Interviewer: A phenylalanine on one helix of the target, a bacterial HTH merR-type domain-containing protein, lies amid a hydrophobic patch beside a strand edge.

The target sequence is: MTEFLSLKEIEARLNQPQHVLIHLCEKEVVVPEVETSGRGRWRQFSPKNLLEFAVALELRKYEIPIAVIRVMTRILSSFEKAMRRAVPSFELPGALVDCGPEVELYLYGGQYAAFVLGKKSIVGFDIEKILKGDAKQTKVEKLKSLPSQYGSYLWLSLSAIARRVA

The starting minibinder, 86 residues long, is: MSEEDREEYKMFLAFFDFLFELFMELLKKNGGGLSEERRKKYLKAKKKIEKKIKKAFEKGLNVSVYFFKGDDDDFFEPVLEIEPDD

A model of the two together, with the target as the first chain:
Amino acid sequence: MTEFLSLKEIEARLNQPQHVLIHLCEKEVVVPEVETSGRGRWRQFSPKNLLEFAVALELRKYEIPIAVIRVMTRILSSFEKAMRRAVPSFELPGALVDCGPEVELYLYGGQYAAFVLGKKSIVGFDIEKILKGDAKQTKVEKLKSLPSQYGSYLWLSLSAIARRVA
Amino acid sequence: MSEEDREEYKMFLAFFDFLFELFMELLKKNGGGLSEERRKKYLKAKKKIEKKIKKAFEKGLNVSVYFFKGDDDDFFEPVLEIEPDD
């Protein structure tokens, strides 16, 4: 059974003002588990939502566009749901803390994202195509060629962020 | 496969499944719908790739999956890249 958190509890856990957290909800970066209509302050959040807030706040430090951040949090939310089909007890952030594989995110130019899973596995995707809904052909660059193409990247340990907020 | 490899495999498949579903939703929303024929084509490609992923993990190979459009203008085909053994 998922334990719900209030906005006040999230504020305390993340040490962030409520207006910052509310803004992320209004932009649909974080979608509360329960929200009453007509009352913007009456929201209930899951532990997964806490991780989504933490990841969003880290990405905001580096001025990543809100639309890209929203894609990242949607991936996290859907990943938990997909994992639960195979492992019913799988629940974020705890599953990344307790003996789960390490999960890292590489973000190149705000255009390509690569999730590195454990020791060897990579799932990459074109963020721009997701945002535009564009199904047209493009060439996918290999992960090891991306640093020379972009010159820099943002790296996040999703496992470390999960450990911090769990 | 080791227990660590088995858990990594499960997580990889969950991400692959999610990203595949995300692209299917984008096609439905922005392309005027996803025809039943295109849907079947995508699902067949997904199953083919899943078999290759399983075999690669069983052999301990590095596995990368990237999403981009295939040879058909309206068809996404995930590309599986397997790193050589040292």
């Amino acid at each position: 059974m998922t334990e719900f958190l209030s906005l006040k509890e999230i504020e305390a856990r993340l040490n962030q003002p409520q207006h910052v957290l509310i803004h992320l909800c209004e932009k649909e970066v974080v979608v509360p588990e329960v929200e009453t209509s007509g009352r913007g302050r009456w929201r209930q959040f899951s532990p997964k939502n806490l991780l989504e807030f933490a990841v969003a706040l880290e990405l905001r430090k580096y001025e990543i566009p809100i639309a890209v951040i929203r894609v990242m949090t949607r991936i996290l939310s859907s990943f938990e749901k997909a994992m639960r089909r195979a492992v019913p007890s799988f629940e974020l952030p705890g599953a990344l803390v307790d003996c789960g594989p390490e999960v890292e995110l590489y973000l190149y130019g705000g255009q390509y994202a690569a999730f590195v899973l454990g020791k060897k596995s990579i799932v990459g995707f074109d963020i721009e195509k997701i945002l535009k809904g564009d199904a047209k052909q493009t060439k996918v660059e290999k992960l090891k060629s991306l640093p020379s193409q972009y010159g820099s990247y943002l790296w996040l340990s999703l496992s470390a962020i999960a450990r911090r907020v769990a | 496969m080791s227990e660590e490899d088995r858990e990594e495999y499960k997580m990889f498949l969950a991400f692959f499944d999610f990203l595949f579903e995300l692209f299917m939703e984008l096609l439905k929303k922005n392309g005027g719908g996803l025809s039943e024929e295109r849907r079947k084509k995508y699902l067949k490609a997904k199953k083919k790739i899943e078999k290759k992923i399983k075999k690669a993990f069983e052999k301990g190979l590095n596995v990368s999956v990237y999403f981009f459009k295939g040879d058909d203008d309206d068809f996404f085909e995930p590309v599986l890249e397997i790193e050589p053994d040292d």

How do they meet?

Designer: The binder's first helix lies across that phenylalanine, target F79, while its first strand pairs with the target's backbone at I122 and G124. All the structures and outcomes here come from computation, and none has been checked by experiment. Each variant is made from the best design so far, the parent, and compared with it.

Interviewer: What happens with E to I at binder position 7 and K to P at position 69?

Designer: The pair is predicted to be harmless, with no gain, so the parent stays. I7 only grazes the target loop around G100, where E7 has no lasting contact. In a binder loop, P69 keeps target Q137 and trades K136 for K129. Some polar contacts elsewhere disappear at no evident net cost.

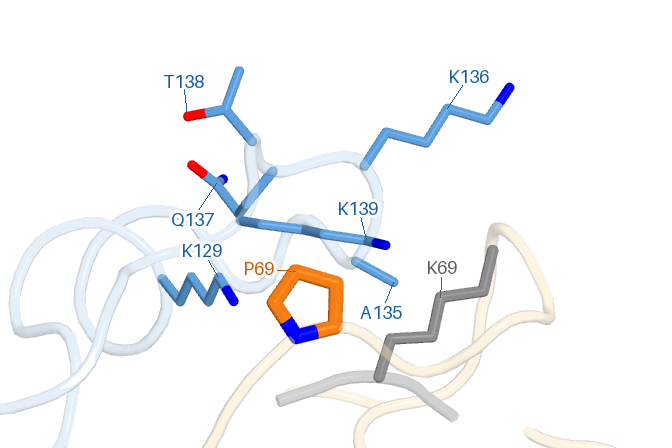
K to P at position 69 near target K129, K136 and Q137, with the old side chain gray, the new one orange and target residues blue. Dashes in these pictures mark polar contacts in a single prediction; the text follows the consensus of the predictions, so the two can differ.

Interviewer: And F to R at position 15?

Designer: That variant is expected to be a weaker binder and is dropped. From the binder's helix, F15 rests against target F79, F115 and L117. The arginine variant cannot be placed reliably, plausibly because a charge is costly to bury among hydrophobic side chains.

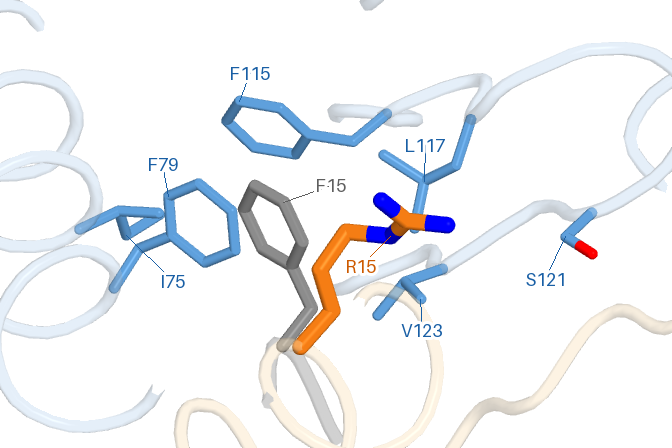
F to R at position 15, laid onto the parent's pose, with target F79, F115 and L117.

Interviewer: What about E to A at position 8?

Designer: This replacement is predicted to be harmful, so E8 stays. That helix glutamate touches target L117 and hydrogen-bonds to the K120 and S121 backbone and the S121 side chain. Alanine gives no dependable pose, and presumably lacks the reach and polar groups to hold this spot.

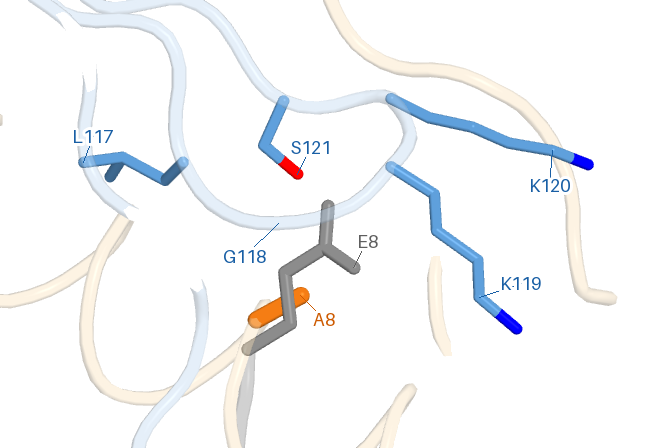
E to A at position 8, laid onto the parent's pose, with target L117, K120 and S121.

Interviewer: How about F to A at position 18 with E to D at position 81?

Designer: This is expected to be a much stronger binder, and it becomes the parent. On the helix, F18 contacts target I75 and S78, whereas A18 contacts S78 and F79. On the second strand, D81 gives up the glutamate's contact with target K142. Binder F15 now reaches target V103, and binder L19 reaches target I75. Removing the ring may let the helix settle closer, but neither replacement is seen alone, so the credit cannot be divided.

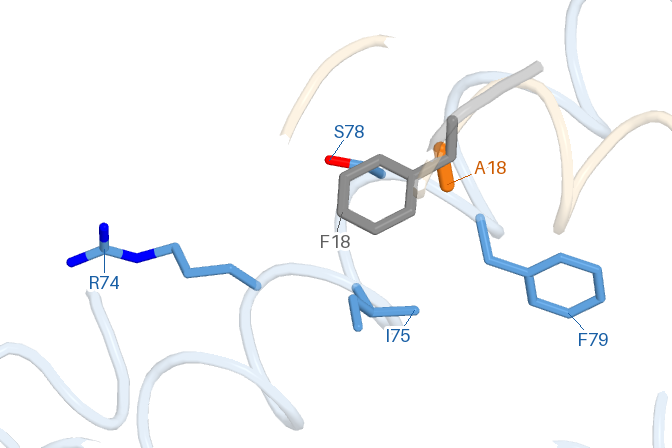
F to A at position 18, with target I75, S78 and F79.

Interviewer: What of N to Y at position 30 and S to W at position 64?

Designer: Together they are predicted to be harmful, and neither is kept. Both original residues only brush the target. Y30, on the helix, now leans on target G133, and W64, on the first strand, on target I122 and L143. However, binder N62 loses target K120 and binder Y66 loses target G124, so the added bulk may disturb the strand's fit.

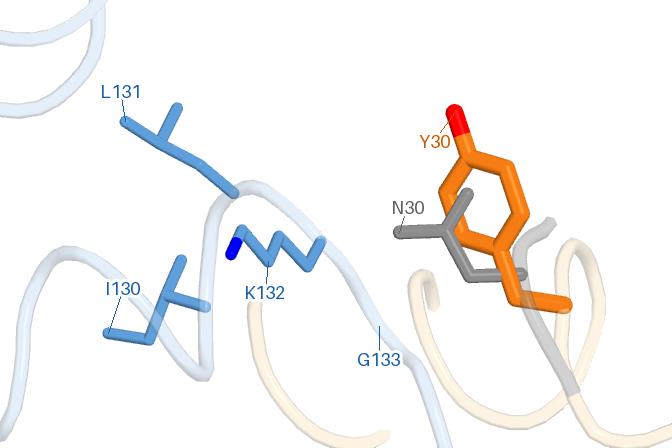
N to Y at position 30, with target I130 through G133.

Interviewer: And K to F at position 10?

Designer: Predicted binding is about the same, so the lysine stays. Either side chain lies against target M83 from the helix, and the ring finds no new partner.

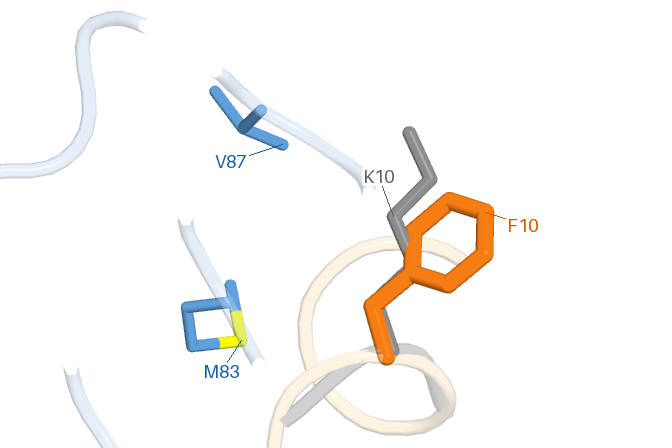
K to F at position 10, with target M83 and V87.

Interviewer: What comes of A to Y at position 18 with N to F at position 30?

Designer: A much weaker binder is expected, and the parent stands. In the parent, A18 sits against target S78 and F79, and N30 skims the target loop around G133. The variant has no trustworthy pose. A ring at 18 could push the helix away, though F30 may share the blame.

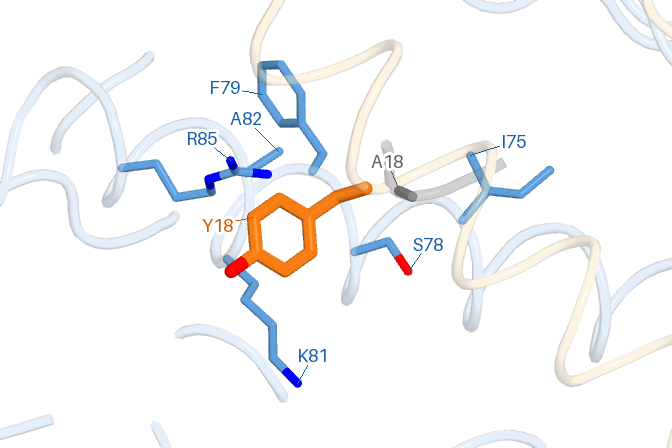
A to Y at position 18, with target S78, F79 and A82.

Interviewer: And D to P at position 17 with A to L at position 18?

Designer: That pair is predicted to be very harmful and is discarded. Binder D17 forms a salt bridge with target R85, next to where A18 meets the target helix. Without a reliable pose, the cause is an inference: proline removes the charge and tends to break helices, while leucine may crowd target S78 and F79.

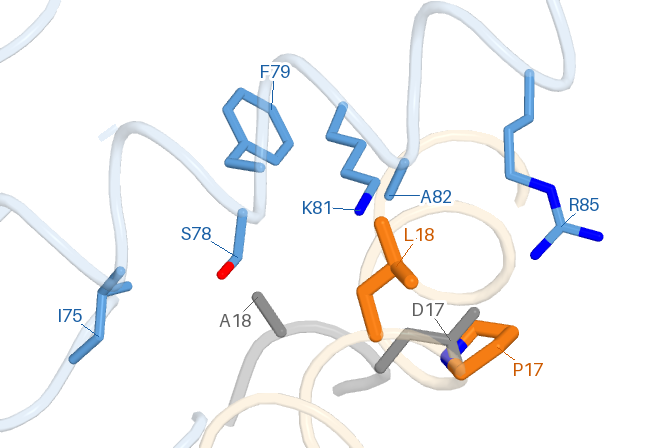
D to P at position 17 and A to L at position 18, with target S78, F79 and R85.

Interviewer: What does F to Y at position 15 do?

Designer: It is expected to give a far weaker binder, so F15 stays. Both rings touch target I75, F79, V103, F115 and L117, so those contacts do not explain the drop. Binder F68 loses target K129 and I130, but a likelier cause is the cost of burying a hydroxyl in a hydrophobic pocket.

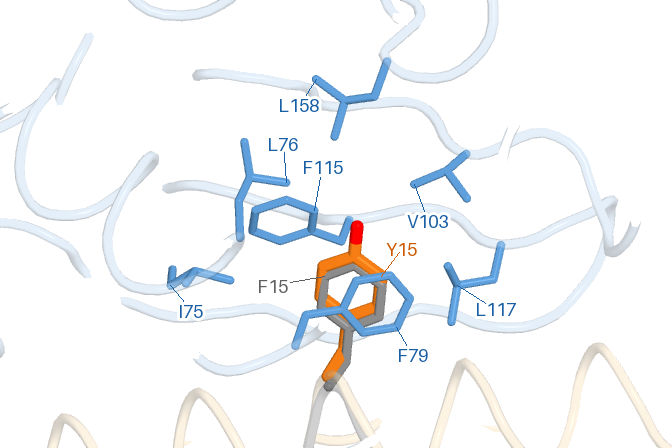
F to Y at position 15, with target I75, F79, V103, F115 and L117.

Interviewer: How does F to V at position 68 fare?

Designer: It is predicted to be harmless but no better, and is not adopted. F68, in a binder loop, touches target D126, K129 and I130, while valine holds on to nothing. That packing apparently contributes little.

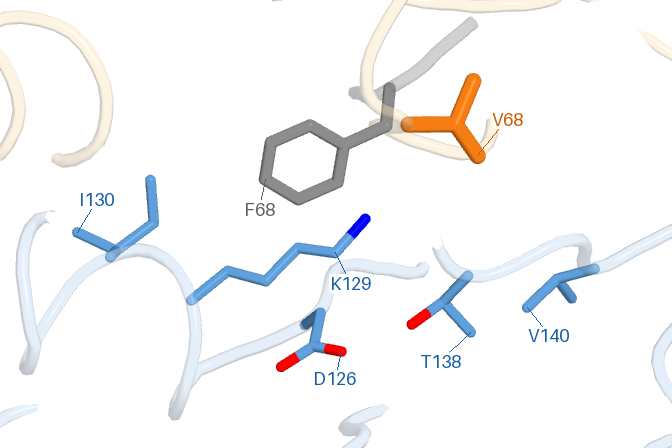
F to V at position 68, with target D126, K129 and I130.

Interviewer: And E to Y at position 8?

Designer: No real change in binding is expected, and the parent stays. Tyrosine keeps the contacts with target P101 and K120, and hydrogen-bonds to the L117 backbone in place of K120 and S121. Given the alanine result, length and hydrogen bonding seem to matter more here than charge.

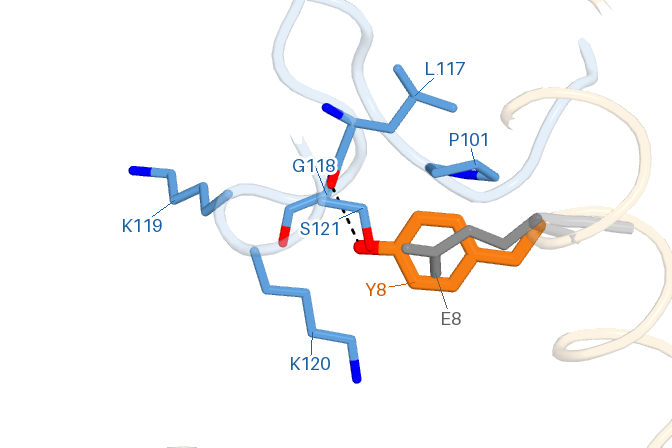
E to Y at position 8, with target P101, L117, K120 and S121.

Interviewer: What about V to W at position 63 and K to W at position 69?

Designer: These are predicted to be harmless, without benefit, and are left behind. W63 preserves the strand's backbone bonds to target K120 and I122 and adds contact with S121. W69 settles on target I130, A135 and Q137 and bonds to the K136 backbone, where lysine makes only glancing contact. Binder Y66 and F68 lose contacts, perhaps cancelling the gains.

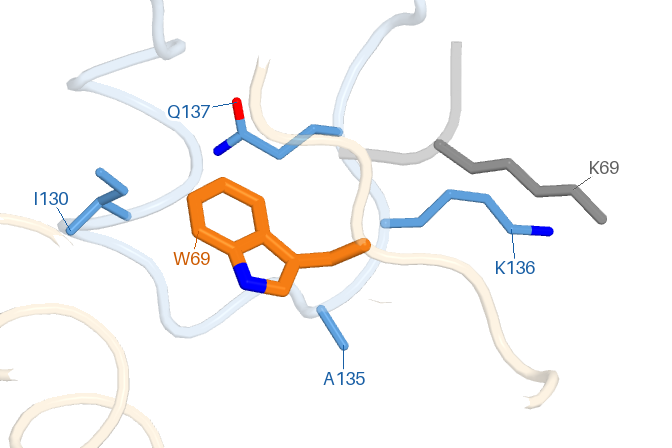
K to W at position 69, the parent laid onto the variant's pose, with target I130, A135, K136 and Q137.

Interviewer: And Y to F at position 66?

Designer: This replacement is predicted to be helpful, giving a new parent. On the first strand, tyrosine touches target G124 and V140, while phenylalanine touches Y112, G124, F125 and L143. Shedding the hydroxyl probably lets the ring sit more comfortably on this largely nonpolar surface.

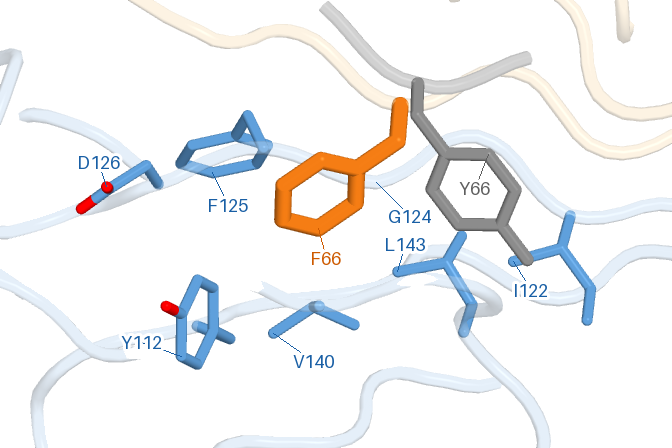
Y to F at position 66, with target Y112, G124, F125 and L143.

Interviewer: What happens with F to I at position 12 and K to Y at position 69?

Designer: The variant is expected to bind about as well as the parent, which stays. On the helix, I12 retains target L117, S121 and V123 but loses I122. Y69 contacts target A135 and K136 instead of K129. A smaller hydrophobic residue seems tolerable at 12, at least in this pairing.

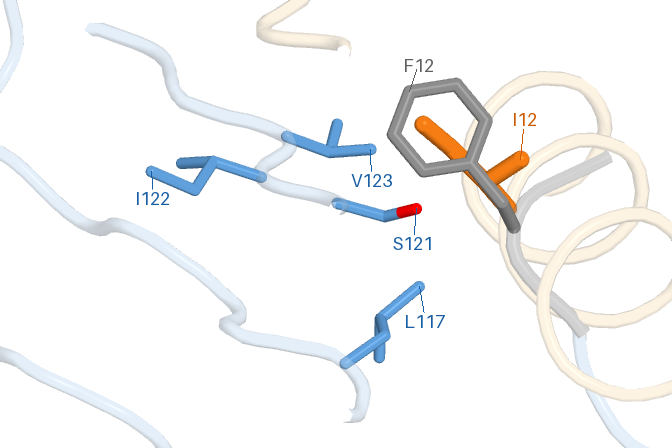
F to I at position 12, with target L117, S121, I122 and V123.

Interviewer: How about M to F at position 11 with F to L at position 66?

Designer: A stronger binder is expected, and both replacements carry forward. From the helix, M11 touches target F79, M83 and P101. F11 keeps these and adds F90, L96, G100 and V103. L66 holds target G124 and L143 but lets go of Y112 and F125. Better filling of the hydrophobic pocket at 11 is a plausible reason, though the two effects are not separated.

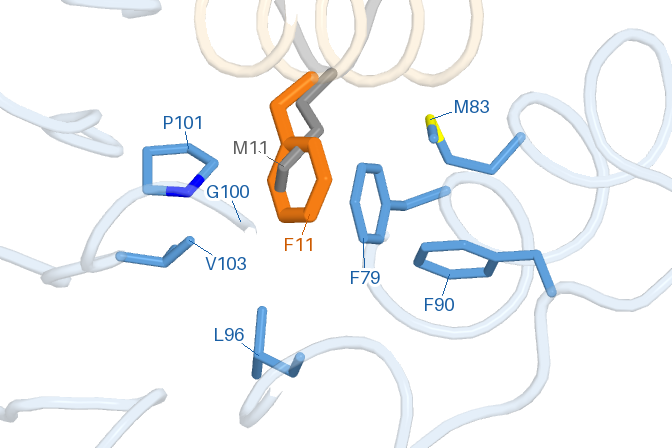
M to F at position 11, with target F79, M83, F90, L96 and V103.

Interviewer: And F to L at position 23 with L to T at position 61?

Designer: The combination is predicted to be harmful and is set aside. F23, on the helix, covers target F125, K129 and I130, whereas leucine scarcely reaches I130. In a binder loop, T61 loses a faint contact with target K120. The missing ring may matter more, but either replacement could contribute.

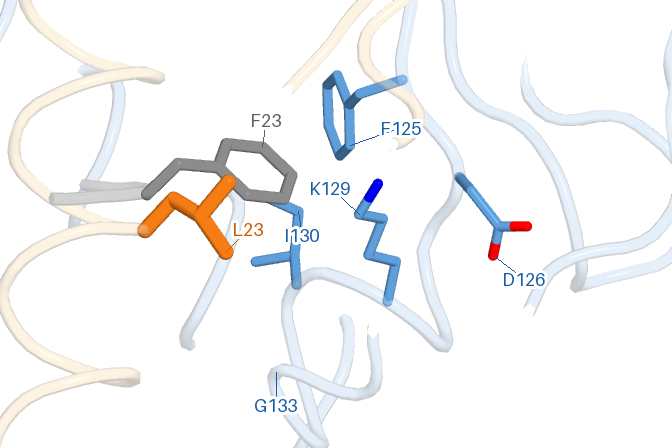
F to L at position 23, with target F125, K129 and I130.

Interviewer: What does F to Y at position 67 do?

Designer: It is expected to make a weaker binder, so F67 stays. Both rings rest on target F125, but F67 makes backbone hydrogen bonds to target G124 and D126, and tyrosine loses the D126 pairing. Binder V65 and L66 also lose packing, suggesting that accommodating the hydroxyl shifts the strand.

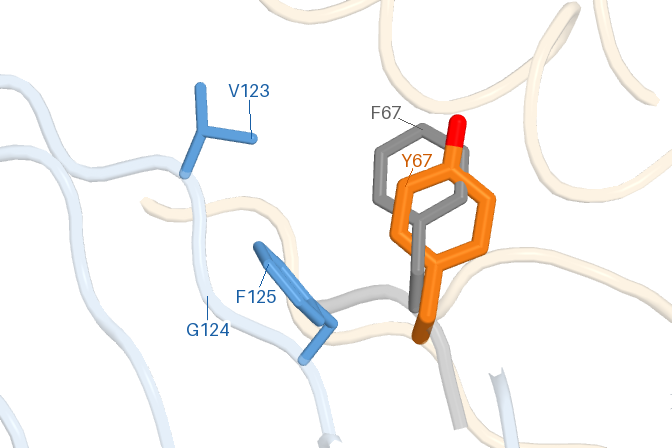
F to Y at position 67, with target V123, G124 and F125.

Interviewer: Which design comes out best overall?

Designer: The one carrying M to F at position 11, F to A at position 18, Y to L at position 66 and E to D at position 81. It is expected to be a much stronger binder than the starting design, and its interface is modelled with confidence.

Its sequence is: MSEEDREEYKFFLAFFDALFELFMELLKKNGGGLSEERRKKYLKAKKKIEKKIKKAFEKGLNVSVLFFKGDDDDFFEPVLDIEPDD

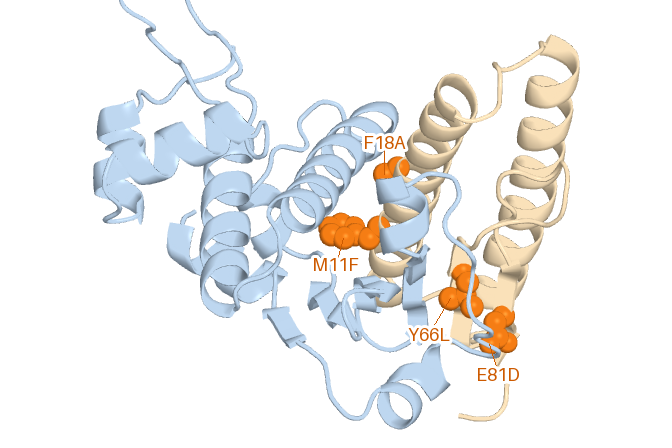
The final complex, with the target pale blue, the binder pale orange and side chains that differ from the start as orange spheres.

Interviewer: So what does this target want from a binder?

Designer: The predictions favor a helix with a hydrophobic face fitted around target F79. On the binder, that means phenylalanine at 15 and, judging from paired replacements, phenylalanine at 11 and 23 with a small residue at 18. Position 8 suits a long side chain that can hydrogen-bond, such as glutamate or tyrosine, while binder D17 and E21 pair with target R85.

They also favor a strand whose backbone at 63, 65 and 67 bonds along target K120 to D126, with a nonpolar side chain at 66 and phenylalanine at 67. Binder positions 10, 68 and 69 appear forgiving. The predictions argue against a charge at 15, a hydroxyl on the rings at 15, 66 or 67, and alanine at 8. Less certainly, they also disfavor bulk at 18 and proline within the helix.